User: The target is a chalcone isomerase family protein from an unclassified Pseudoalteromonas. The site mixes aromatic side chains with many charged ones, so a binder must cover greasy surface while accommodating the charges beside it.

The target sequence is: MFTRIFAATALLFTSFSSLASIDVVQRFIEQPKAVGETARMTYLFWDVYDATLYAPQGTYSEQQPFVLALRYLRDLDGKAIAERSIEEMQKQGFNDPELEKKWLQQMIAIFPDVSEDTTLYGVRNAAGYTEFYQGSNKIGEVQDPQFTRWFFNIWLGSKTSEPKLRAEILGLGSK

The starting 75-residue minibinder is: MSAALAEVLKGFSPREQLEIVEEALAPLRAMLAAEEAAGLEDSERSRRLRRMIRDLDFLRTIIRDEVRREERRQQ

Predicted structure:
Amino acid sequence: MFTRIFAATALLFTSFSSLASIDVVQRFIEQPKAVGETARMTYLFWDVYDATLYAPQGTYSEQQPFVLALRYLRDLDGKAIAERSIEEMQKQGFNDPELEKKWLQQMIAIFPDVSEDTTLYGVRNAAGYTEFYQGSNKIGEVQDPQFTRWFFNIWLGSKTSEPKLRAEILGLGSK
Amino acid sequence: MSAALAEVLKGFSPREQLEIVEEALAPLRAMLAAEEAAGLEDSERSRRLRRMIRDLDFLRTIIRDEVRREERRQQ
Repeated sequence: MFTRIFAATALLFTSFSSLASIDVVQRFIEQPKAVGETARMTYLFWDVYDATLYAPQGTYSEQQPFVLALRYLRDLDGKAIAERSIEEMQKQGFNDPELEKKWLQQMIAIFPDVSEDTTLYGVRNAAGYTEFYQGSNKIGEVQDPQFTRWFFNIWLGSKTSEPKLRAEILGLGSK
Repeated sequence: MSAALAEVLKGFSPREQLEIVEEALAPLRAMLAAEEAAGLEDSERSRRLRRMIRDLDFLRTIIRDEVRREERRQQ
């Protein structure tokens, strides 16, 4: 009796965690499917997060909604994540001091400190804006299509600093 | 920068790595503040300083997590 109840409870707990994550994705994506694989980002010799991209029918398009899920593997300051995001945009050619200041301050205000197992969702919504969720809770929004392009191109752009990560996220792997 | 920094840091404990990074950040932040006070926030030097500071800040938050993990293992 107790062993069966414990096993069912553990399974339901795991299922609830998965359903909570997918609930944010399902809010924005009809029939969501992972575009590629869950890919691990490593900085130097530290694992930082696992990334998964969700899109309608698993087909990525810059012109349609999608959700990038980042599950962090360690504790990081939100300010450092915001600053890193600007740096990664700049590696791809972003060079606009006024937008840099604006977007950095917006991300600093939005991004929380994360801990191991925190999942942050970046959503490209139907209007082409970026919404941010921590778990199921909306934590902010940037209503600028230029931000949406530069921000998600950190992972999805052809000039990303992490081409192997991009290939895994987009399902372009080497077979 | 990252690969060279990784080589330097490998020989140090997480706590020592954190000290190294924090000691490097202080003068860079002071130099950037001086550039900004002089109205030079858009200069090439200020952009280089911001990149260096941002790289070190990201490294610092990771290393701080390593220090906390090490302390938890010792409890």

How do they meet?

Advisor: All structures and outcomes here are computed; no affinity is measured. The binder's third helix runs along the site, from target Glu100 past Tyr43 and Trp46 to the loop holding Arg74, Asp75 and Asp77. Its first helix touches target Leu44 and Phe45. Every substitution we discuss is in the binder, and the starting design is the first running best.

User: Is the candidate with Ala3Leu and Arg69Glu predicted to bind more tightly or more loosely?

Advisor: More loosely. Arg69, on the third helix, forms a salt bridge with target Glu116, hydrogen-bonds to the Leu73 backbone and rests against Arg74. Glutamate keeps none of this, probably because it is shorter and repelled by Glu116. Position 3 only grazes target Leu44 either way, so Arg69Glu is the likelier cause.

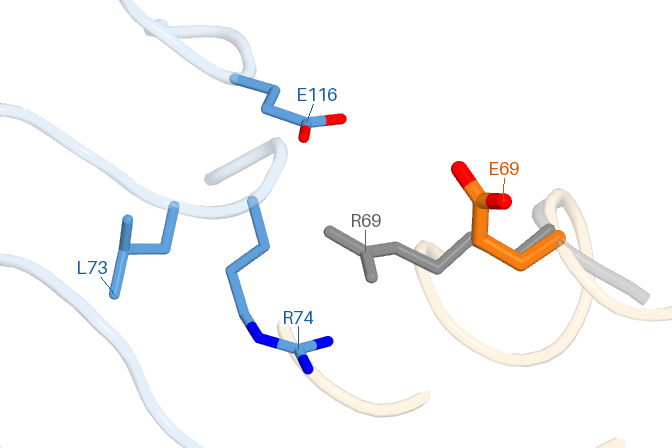
Arg69Glu beside target Leu73, Arg74 and Glu116, with the old side chain gray, the new one orange and target residues blue. Here and below, any dashes link polar atoms that lie close in one sampled model; only those that persist from model to model count as bonds in the text.

User: Can Glu41Arg with Arg68Met out-bind the running best?

Advisor: No, it is predicted to fall short. Methionine has no charge to sustain Arg68's salt bridge with target Asp75. In the binder's loop, Glu41 brushes target Lys101, while arginine, sharing that lysine's charge, finds no stable partner. Either change could be responsible.

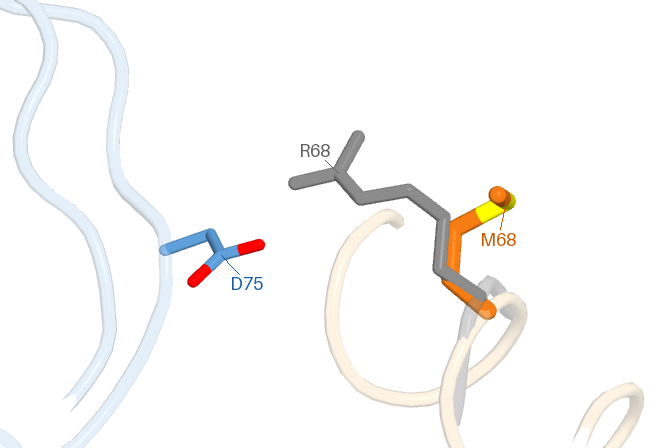
Arg68Met near target Asp75.

User: Is Asp42Asn with Thr61Ser an upgrade?

Advisor: Yes, a predicted upgrade, and both substitutions carry forward. Ser61 keeps threonine's hydrogen bond to the backbone of target Asp77 but gives up packing against Leu76, Asp77 and Ala80. Loop position 42 just grazes target Pro97 before and after. The contacts don't explain the gain, though removing a negative charge near an acidic stretch of the target might help.

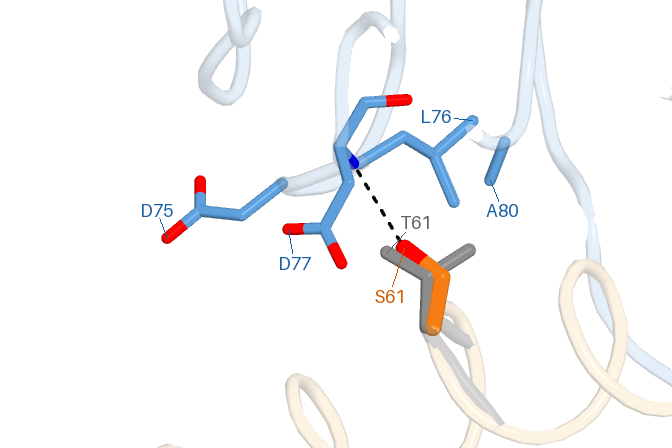
Thr61Ser among target Asp75, Leu76, Asp77 and Ala80.

User: Does Phe58Val with Leu59Ile tighten or loosen binding?

Advisor: It loosens predicted binding greatly. Midway along the third helix, Val58 still touches target Tyr43, Ala80 and Arg84, and Ile59 adds Tyr43 and Leu44 to leucine's contact with Trp46. The partners alone don't explain the drop. Valine may fill the ring's space poorly, and both new side chains branch at the beta carbon, which helices tend to disfavor.

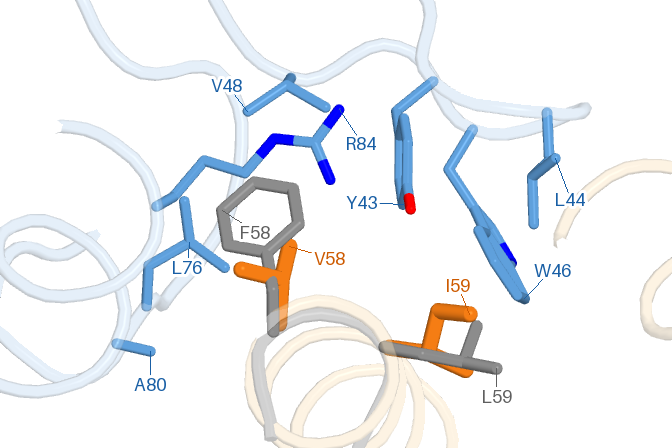
Phe58Val and Leu59Ile with target Tyr43, Leu44, Trp46, Val48, Leu76, Ala80 and Arg84.

User: Can Glu35Gln with Arg54Tyr beat the running best?

Advisor: Yes, the prediction says it can, and both are kept. On the third helix, Arg54 lies against target Glu83 and forms a salt bridge with Glu100. Tyrosine hydrogen-bonds to Glu100 instead, while packing against Glu83, Ile86, Glu87 and Leu104. Binder Asn42 also gains contacts with target Pro97 and Glu98, and binder Arg51 with Gln90. Position 35 has no lasting contact either way, so the ring's wider coverage is the likelier explanation.

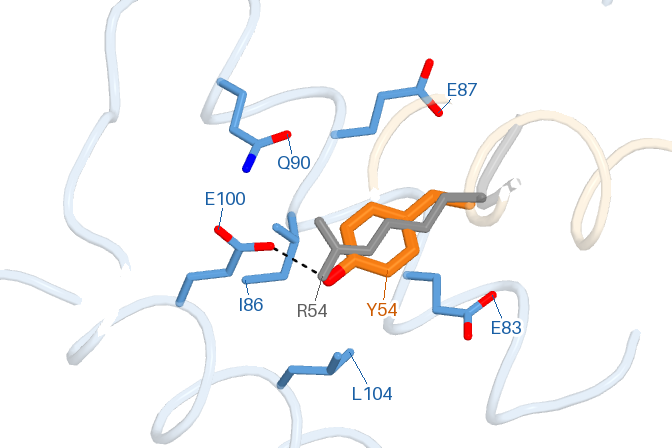
Arg54Tyr among target Glu83, Ile86, Glu87, Gln90, Glu100 and Leu104.

User: Would Tyr54Asn with Arg64Gln be an upgrade?

Advisor: No, a predicted downgrade. Of tyrosine's partners, the small Asn54 retains only target Glu83, consistent with a need for reach and nonpolar surface here. Gln64 also loses arginine's salt bridge with target Asp77, so this candidate alone cannot assign the blame.

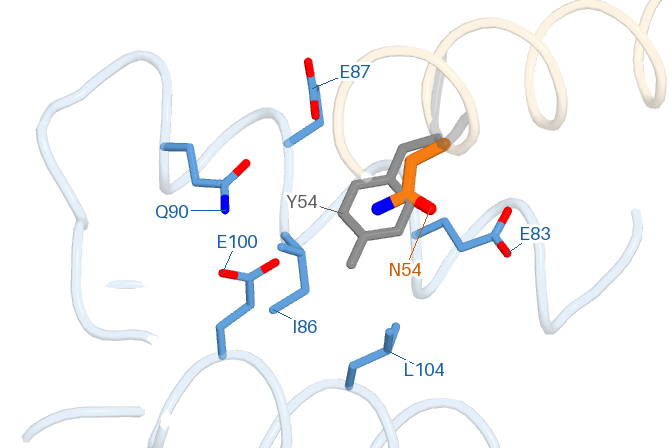
Tyr54Asn with target Glu83, Ile86, Glu87, Gln90, Glu100 and Leu104.

User: Is the Met31Lys and Arg47Lys candidate tighter or looser?

Advisor: Neither; predicted affinity about matches the running best, which stays. Arg47, early in the third helix, skims target Asn95, whereas lysine hydrogen-bonds to it and leans on Pro97. Position 31 stays off the interface. Such exposed contacts may offer little advantage over contact with water.

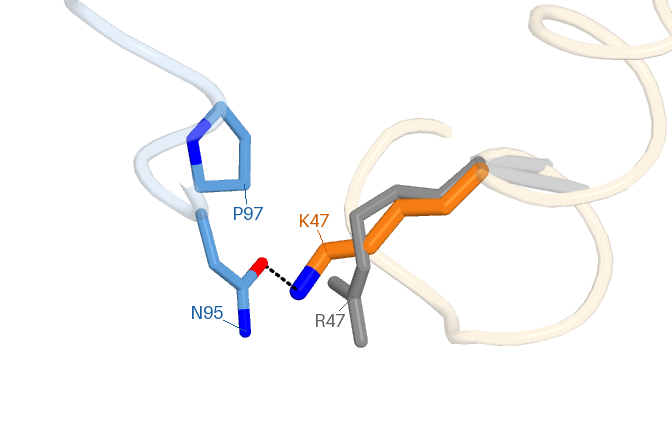
Arg47Lys near target Asn95 and Pro97.

User: Can Ala6Gly with Asn42Tyr outdo the running best?

Advisor: No, they tie in the prediction. Removing the methyl group of Ala6 thins the first helix's contact with target Leu44 and Phe45. Tyr42 lies against target Pro97 and Glu98 but lacks asparagine's hydrogen bond to Glu98. The effects may be small or may cancel.

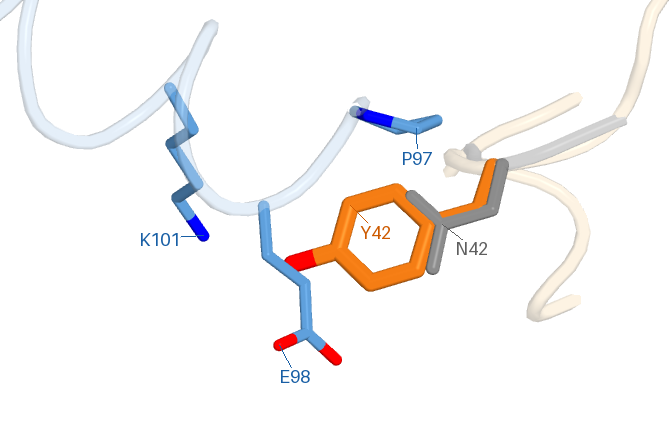
Asn42Tyr beside target Pro97, Glu98 and Lys101.

User: Is Leu59Ile with Asp65Leu a step up?

Advisor: No, it is a large predicted step down. Leu65 touches target Asp75 and Leu76 but cannot replace aspartate's salt bridge with Arg74. Ile59 adds target Leu44, while binder Ile62 loses Tyr43 and binder Glu66 loses Trp46. The missing charge is a plausible cause, but Leu59Ile has now appeared in two large drops and is also suspect.

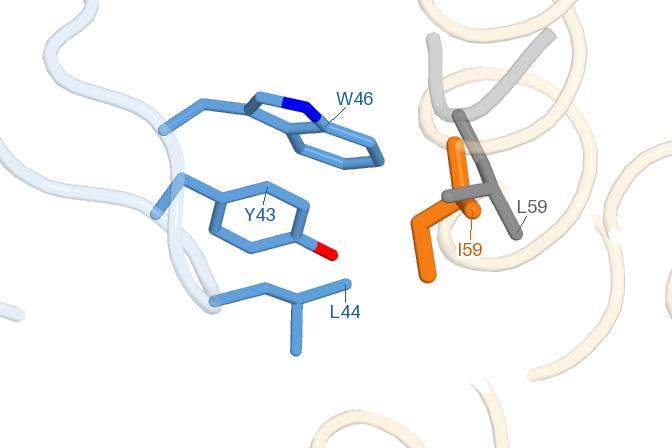
Leu59Ile against target Tyr43, Leu44 and Trp46.

User: Does Arg64Gln with Arg68Phe bind more tightly or more loosely?

Advisor: Neither; predicted binding is about the same, so the running best stays. Both salt bridges disappear, Arg64's with target Asp77 and Arg68's with Asp75, which phenylalanine only brushes. These bridges seem dispensable, perhaps because water solvates them well. That points to Tyr54Asn in the earlier Arg64Gln candidate, and cautions against blaming the Arg68Met candidate's loss on its bridge.

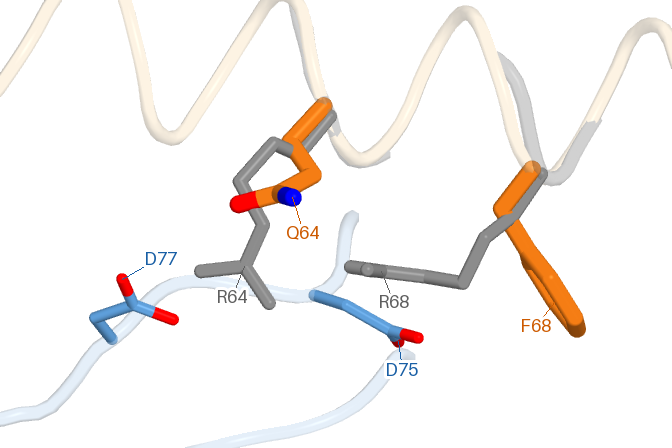
Arg68Phe and Arg64Gln near target Asp75 and Asp77.

User: Can Leu9Val with Arg47Met bind better?

Advisor: No, a predicted tie, and neither is kept. Met47 trades arginine's faint contact with target Asn95 for packing on Pro97, and position 9 has no stable partner either way. Position 47 appears to accept long side chains with or without charge.

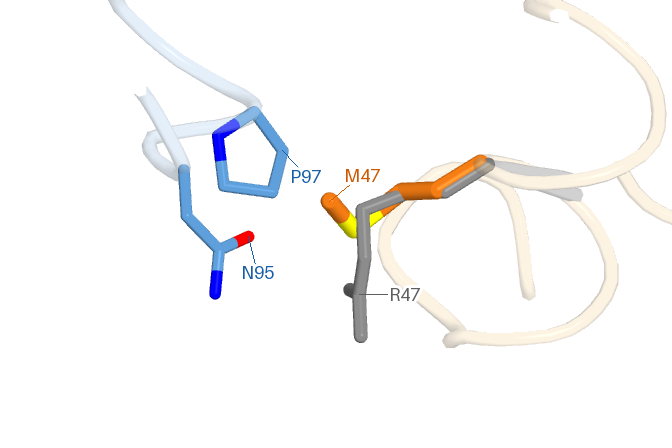
Arg47Met near target Asn95 and Pro97.

User: Is Lys10Leu with Glu66Arg an upgrade?

Advisor: No, it is predicted to be a sideways move. Arg66 still packs against target Trp46 but loses glutamate's salt bridge with Arg74. On the first helix, Leu10 keeps lysine's contact with target Phe45 and adds Trp46. Either that bridge matters little or the added nonpolar contact compensates.

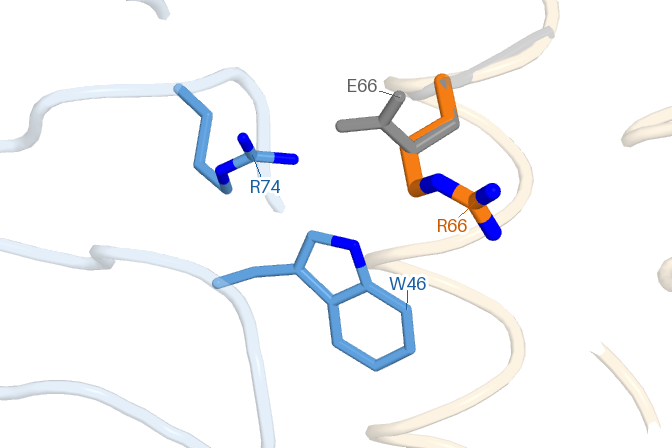
Glu66Arg beside target Trp46 and Arg74.

User: Tighter or looser with Asp57Pro and Glu66Asp?

Advisor: Looser, by prediction. Asp66 keeps the salt bridge with target Arg74 and hydrogen-bonds to Trp46 instead of packing against it. Pro57 removes a negative charge beside target Glu83 and barely reaches that residue or Ala80. Proline lacks the backbone hydrogen a helix needs, so it may disturb the main binding helix, although the lost Trp46 packing could contribute.

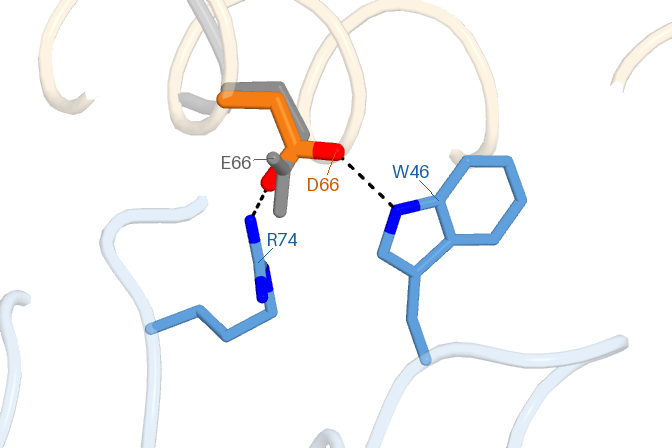
Glu66Asp beside target Trp46 and Arg74.

User: Can Ser2Arg with Ala3Gly out-bind the running best?

Advisor: No, the prediction is a tie. At the binder's N terminus, both original residues graze target Leu44. Arg2 packs against Tyr43 and Leu44 but brings its charge near target Arg84 and Lys91, while Gly3 loses contact. Repulsion may offset the extra packing.

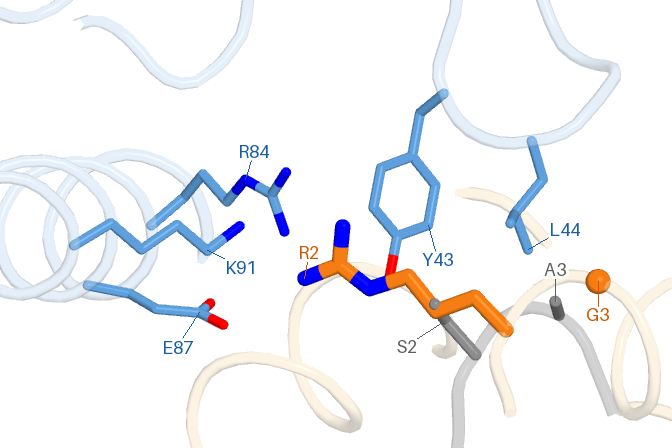
Ser2Arg and Ala3Gly with target Tyr43, Leu44, Arg84, Glu87 and Lys91.

User: Does Ala6His with Arg60Tyr improve matters?

Advisor: No, predicted binding stays about level. His6 touches target Leu44 and Phe45, as alanine does. On the third helix, Tyr60 gives up arginine's salt bridge with target Asp77 and finds no replacement. Another bridge to this aspartate seems expendable.

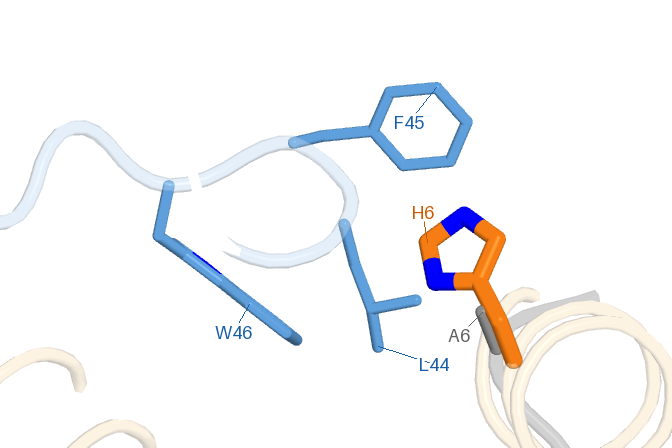
Ala6His against target Leu44, Phe45 and Trp46.

User: Is Phe58Met with Asp65Asn tighter or looser?

Advisor: Much looser in the prediction. Flexible Met58 keeps the ring's contacts with target Tyr43 and Leu76 but loses Ala80 and Arg84. Asn65 resembles aspartate in shape, yet without the charge it forms no salt bridge with target Arg74. Both losses could matter.

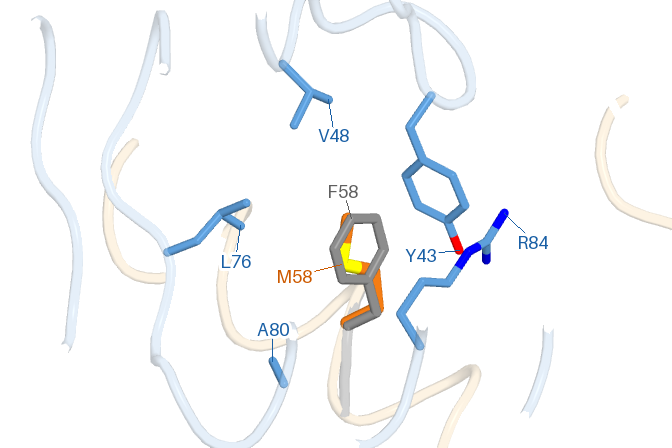
Phe58Met among target Tyr43, Val48, Leu76, Ala80 and Arg84.

User: Can Arg50Lys with Asp65Asn surpass the running best?

Advisor: No, it is predicted to fall far short. Lys50 barely reaches target Glu100, with which arginine forms a salt bridge. Asn65 hydrogen-bonds to the backbone of target Asp75 but again lacks the Arg74 bridge. Every candidate replacing Asp65 drops sharply, which suggests that its charge matters, though each carries a second substitution.

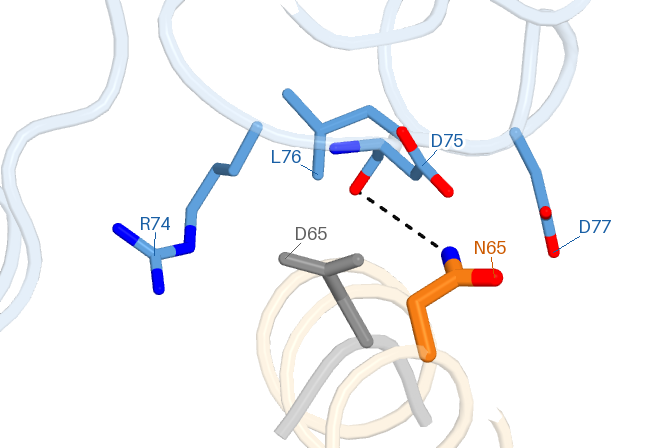
Asp65Asn beside target Arg74, Asp75, Leu76 and Asp77.

User: Which design is best overall?

Advisor: The one carrying Glu35Gln, Asp42Asn, Arg54Tyr and Thr61Ser. It is predicted to bind better than the start, with a confidently modelled interface.

Its sequence is: MSAALAEVLKGFSPREQLEIVEEALAPLRAMLAAQEAAGLENSERSRRLRRMIYDLDFLRSIIRDEVRREERRQQ

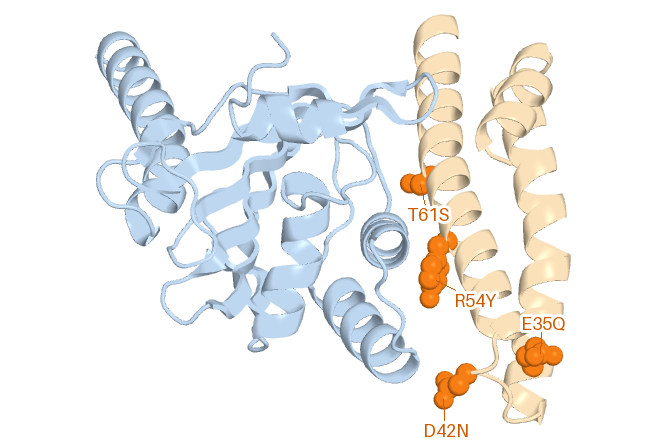
The final complex, with the target pale blue, the binder pale orange and side chains that differ from the start as orange spheres.

User: What does this target want from a binder?

Advisor: The predictions favor an intact third helix with tyrosine at 54, covering target Ile86 and Leu104 and hydrogen-bonding to Glu100; phenylalanine at 58, among target Tyr43, Leu76, Ala80 and Arg84; and aspartate at 65, paired with target Arg74. They support keeping Leu59 against target Tyr43 and Trp46, Arg69 by Glu116 and, less certainly, Arg50 by Glu100. Ser61 and Asn42 are favored as a pair. Binder Ile62 and Asp55 also make central contacts but are never varied.

The first helix, position 47 and the salt bridges from 60, 64, 66 and 68 appear more forgiving. The predictions argue against shrinking the rings at 54 or 58, neutralizing 65, reversing the charge at 69, or placing isoleucine at 59 or proline within the binding helix. Because the substitutions all come in pairs, each preference remains an inference.